Substitutions in a minibinder against a pectinesterase inhibitor domain-containing protein

The target is a pectinesterase inhibitor domain-containing protein from Pentapetalae, or possibly one domain of it.

Target sequence: MKAFSSTNHILFISIFISSIFSISSSEQKPYQDANIQFIRTSCNSTTYPRLCFASLSKHAAFIQTDRVLLTGTALNVTLKAVKATSAMMSALSKSYGGSMKPREAAAMKDCVEELRDSVDELRKSIGEMSQLGGSSNFELTKNDVQTWVSAALTDESTCTDGFEEVHNNGTLKNTVRSRILQVAHLTSNALAFINQLAASSSHA

Starting binder: DIERVRRLASKSAEFLVELYRSRSAEDGALSEEDIDEAAEQLSARLEEAIEGSDPAELDAQEIYRIAKREFRKVIAEKEQ

Every structure and outcome here is a computed prediction, with no binding measurement behind it.

1. The first step makes L19I+Y64I+R72L in the starting binder, the initial parent sequence. L19 rests against target E121, Y64 hydrogen-bonds to target E121 and D155, and R72 forms salt bridges with target E113, E114 and D117. Predicted affinity is far lower, and the variant cannot be placed reliably. Losing polar partners for these acidic residues is a plausible cause.

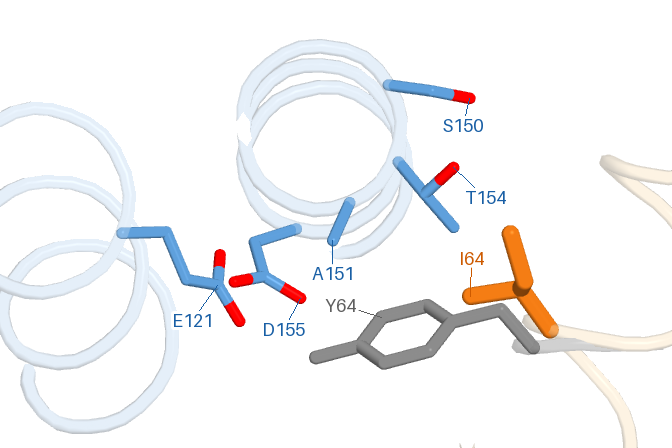
Y64I overlaid on the parent pose near target E121, T154 and D155, with the old side chain gray, the new one orange and target residues blue. Throughout, dashed lines are the polar contacts of just the one model drawn; the text counts only contacts that most of the models share.

2. In F15E+Q41R+D59Y, only F15 starts with steady contacts, lying against target T147 and W148. The variant ranks far worse, with no dependable pose. A glutamate at position 15 may be repelled by nearby target D144.

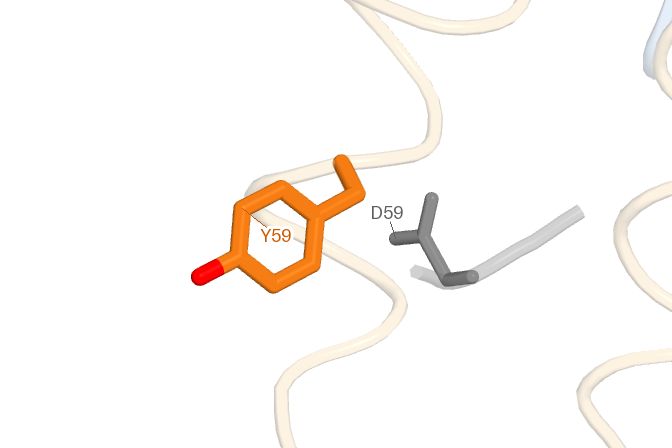
D59Y overlaid on the parent pose, with no target residue near enough to draw.

3. L19F+Y64G+R72F again replaces the two binder residues touching target E121 and the arginine paired with target E113, E114 and D117. Predicted affinity is much lower, and the binding mode is uncertain. Phenylalanine cannot supply arginine's charge, and glycine may loosen helix 3.

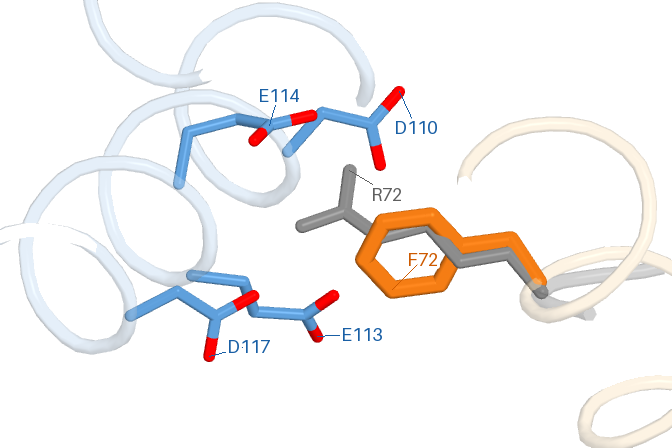
R72F overlaid on the parent pose beside target E113, E114 and D117.

4. Q61N+R72N changes a glutamine that grazes target S150, L153 and T154, along with the same salt-bridging arginine. This pair ranks worse and gives no trustworthy pose. Short, neutral asparagine probably serves the target's acidic cluster less well than arginine does.

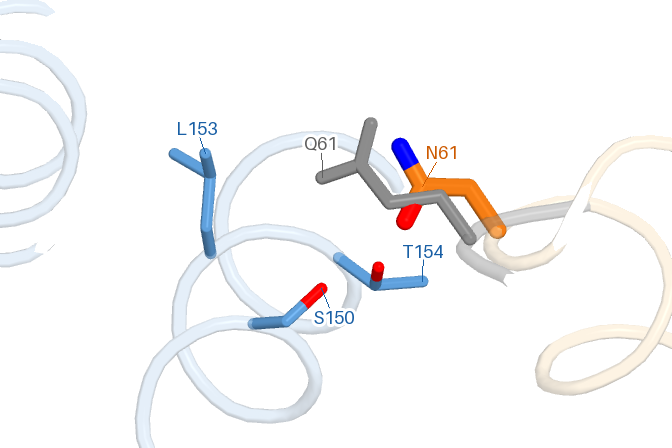
Q61N near target S150, L153 and T154.

5. On helix 1, F15V+R23S replaces the ring against target T147 and W148 and the arginine bridging to target D117 and D120. The result is far lower predicted affinity, without a settled placement. Both new side chains may be too short to reach the old partners, and serine carries no charge.

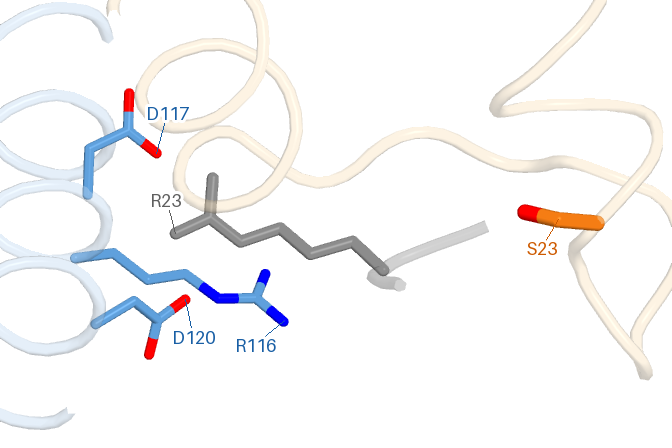
R23S overlaid on the parent pose near target R116, D117 and D120.

6. R23K+K68G alters two basic binder residues: R23 pairs with target D117 and D120, and K68 with target E114, D117 and D155. The variant ranks far worse, and its contacts are unresolved. Position 23 stays positive, so the loss of K68 is the more obvious suspect, although neither substitution is tested alone.

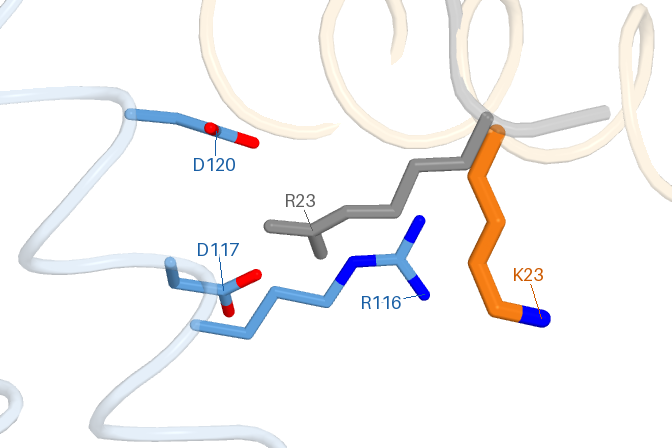
R23K overlaid on the parent pose near target R116, D117 and D120.

7. Next comes K11Q+K68D+R72Y. K11 forms a salt bridge with target D144 and a hydrogen bond with target T147, while K68 and R72 share target E114 and D117. Predicted affinity is far lower, and no convincing pose emerges. Removing three positive charges and adding a negative one likely makes a poor match for this acidic surface.

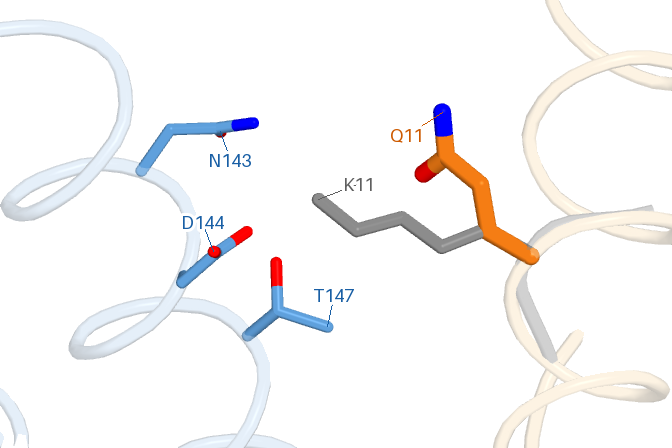
K11Q overlaid on the parent pose beside target N143, D144 and T147.

8. L19R+E26Y replaces the leucine against target E121 and a helix 1 glutamate with no steady partner. It ranks worse, with an uncertain pose that leaves the cause open. Adding positive charge near the target's acidic residues is apparently not enough.

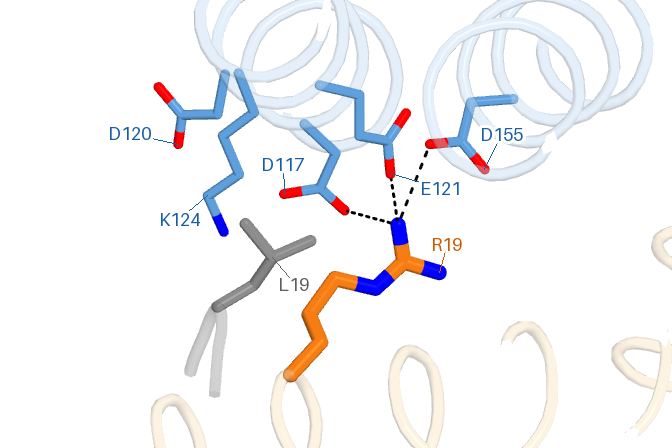
L19R among target D117, D120, E121 and K124.

9. K68H+R72K changes both helix 3 residues that bridge to target E114 and D117. Predicted affinity is much lower and the placement is unreliable, so the starting binder is still the parent sequence. Histidine is mostly neutral and lysine lacks arginine's broad charged tip, so both may struggle to engage several carboxylates at once.

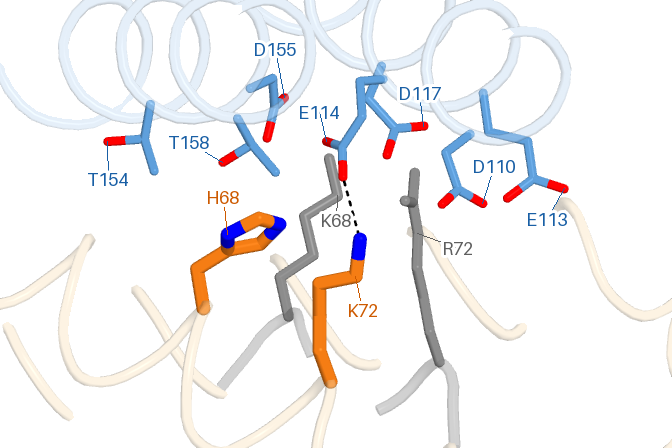
K68H+R72K facing target E113, E114, D117 and D155.

10. K11R+Y64K replaces the lysine contacting target D144 and T147 and the tyrosine hydrogen-bonded to target E121 and D155. The variant ranks far better and becomes the parent sequence. R11 keeps the salt bridge and hydrogen bond of K11, while K64 lacks the tyrosine's hydrogen bonds and lies along target S150, A151 and T154. Elsewhere, binder F15 gains contact with target D144, binder L19 reaches target W148, and binder S22 hydrogen-bonds to target K124. Closer seating of helix 1 and the extra positive charge may both help, but the credit cannot be divided between the substitutions.

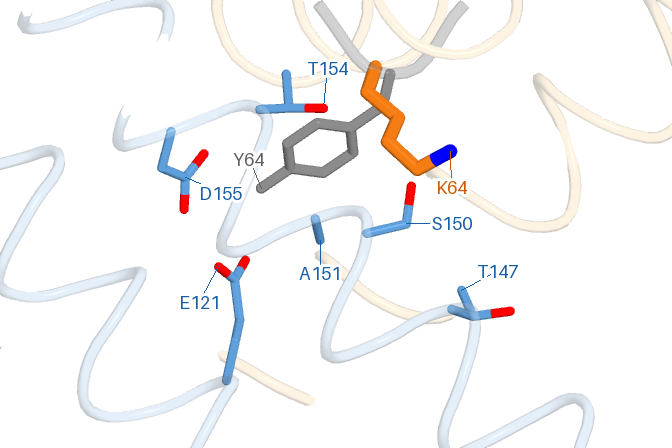
Y64K beside target E121, S150, A151, T154 and D155.

11. F15K+E26R acts on the new parent sequence, where F15 touches target D144, T147 and W148 and E26 has no steady contact. Predicted affinity is lower. The binder adopts a different pose, with K15 bridging to target D117, E121 and D155, and R26 meeting target L140 and D144. The new charges may draw it into a less favorable arrangement.

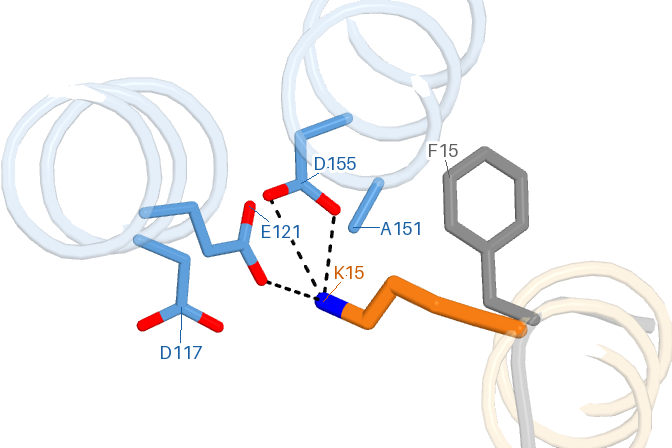
F15K near target D117, E121, A151 and D155, with the parent binder overlaid on the variant's pose.

12. F15H+E26R+D27E changes the same ring and unpaired glutamate, plus the aspartate paired with target R116. This combination ranks far worse. H15 still touches target T147 and W148, E27 keeps its salt bridge, and R26 pairs with target D120 but sits close to positively charged target R123. Binder R11 and R72 lose their bridges to target D144 and D117, respectively, which may outweigh the new pairing.

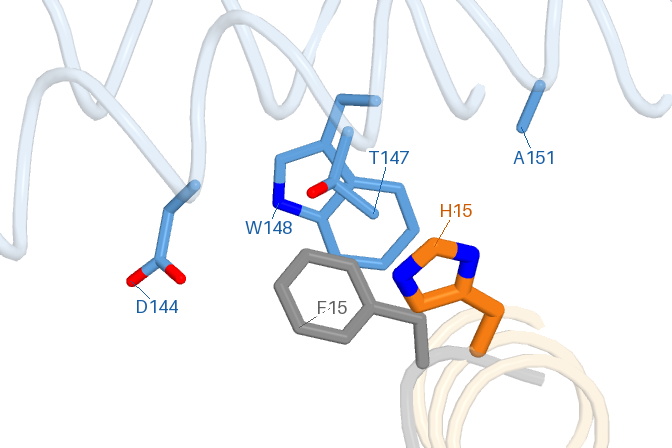
F15H beside target D144, T147 and W148.

13. F15Y+S22Q+K68R enlarges the ring against target W148, the serine hydrogen-bonded to target K124, and the lysine among target E114, D117 and D155. Predicted affinity is far lower, with no reliable model of the contacts. Although each substitution is chemically modest, one or more may crowd a closely fitted site.

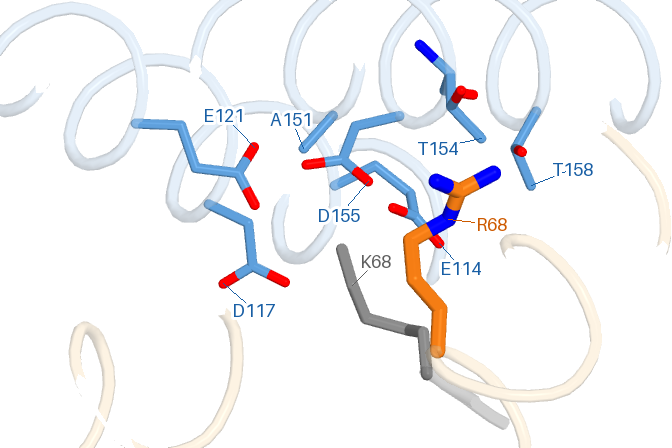
K68R overlaid on the parent pose among target E114, D117 and D155.

14. Y20F+K64Y alters a tyrosine with no steady target contact and the lysine lying along target S150, A151 and T154. The pair ranks far worse, leaving the step 10 design as the parent sequence. Y64 regains its hydrogen bond to target E121, and F20 still has no steady partner. However, binder L19 loses target E121 and W148, and binder S22 loses target K124. Helix 1 may sit less well, though either substitution could be responsible.

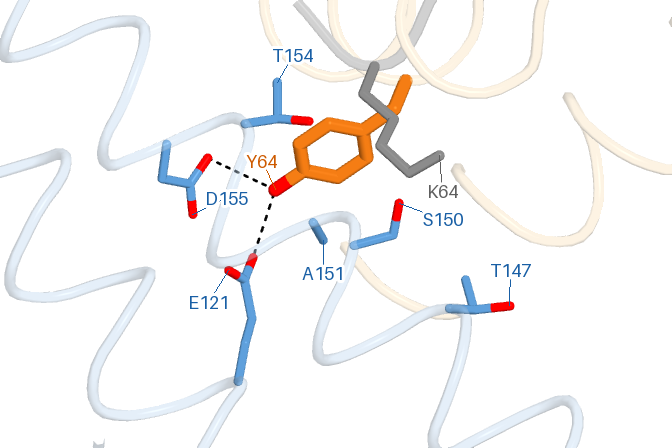
K64Y near target E121, A151 and T154.

15. F15K+A60F+K64Y replaces the ring against target D144, T147 and W148, a helix 3 alanine with no steady contact, and the lysine along target S150, A151 and T154. Predicted affinity is far higher, and all three substitutions are kept. K15 forms a salt bridge with target D144 while still lying against target T147 and W148. F60 covers target T147, S150 and A151, and Y64 hydrogen-bonds to target E121, although binder L19 loses target W148. F15K and K64Y each appeared in a variant that ranked worse, so the surface buried by F60 may be what makes them useful here, but no step isolates it.

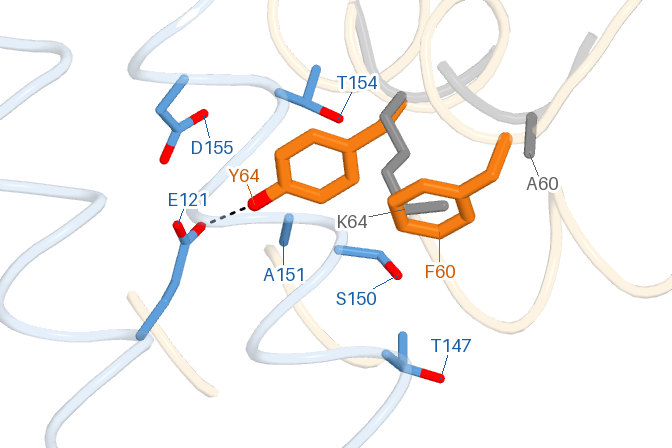
A60F+K64Y beside target E121, T147, S150, A151 and T154.

The step 15 design is the best overall and ranks far better than the start. With position 64 back to tyrosine, its net change is K11R+F15K+A60F.

Final binder: DIERVRRLASRSAEKLVELYRSRSAEDGALSEEDIDEAAEQLSARLEEAIEGSDPAELDFQEIYRIAKREFRKVIAEKEQ

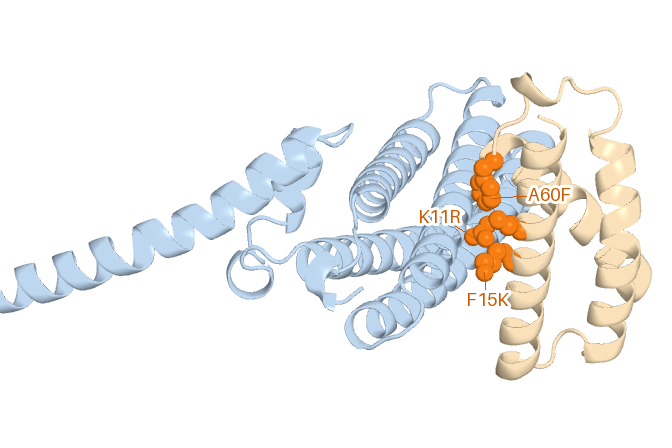
The final complex, with the target pale blue, the binder pale orange and the side chains of K11R+F15K+A60F as orange spheres.

The predictions favor a binder that meets this target's acidic helices with well-placed positive side chains. On helix 3, K68 pairs with target E114, D117 and D155, R72 with target E113, E114 and D117, and R65 with target D161. On helix 1, R23 pairs with target D117 and D120, while R11 and K15 share target D144. The target's basic residues take acidic or polar partners: binder E18 and S22 for K124, and binder D27 for R116.

The favored design also packs closely, with aromatic rings at binder positions 60 and 64 over the small target residues T147, S150, A151 and T154, a leucine at 19 against target E121, and a side chain at 15 long enough to lie against target W148. The predictions argue against removing the positive charges at 23, 68 and 72, placing acids at 15 or 68, or assuming that any added positive charge will help. Since every step combines substitutions, these preferences apply to residues in combination and may not hold for each alone.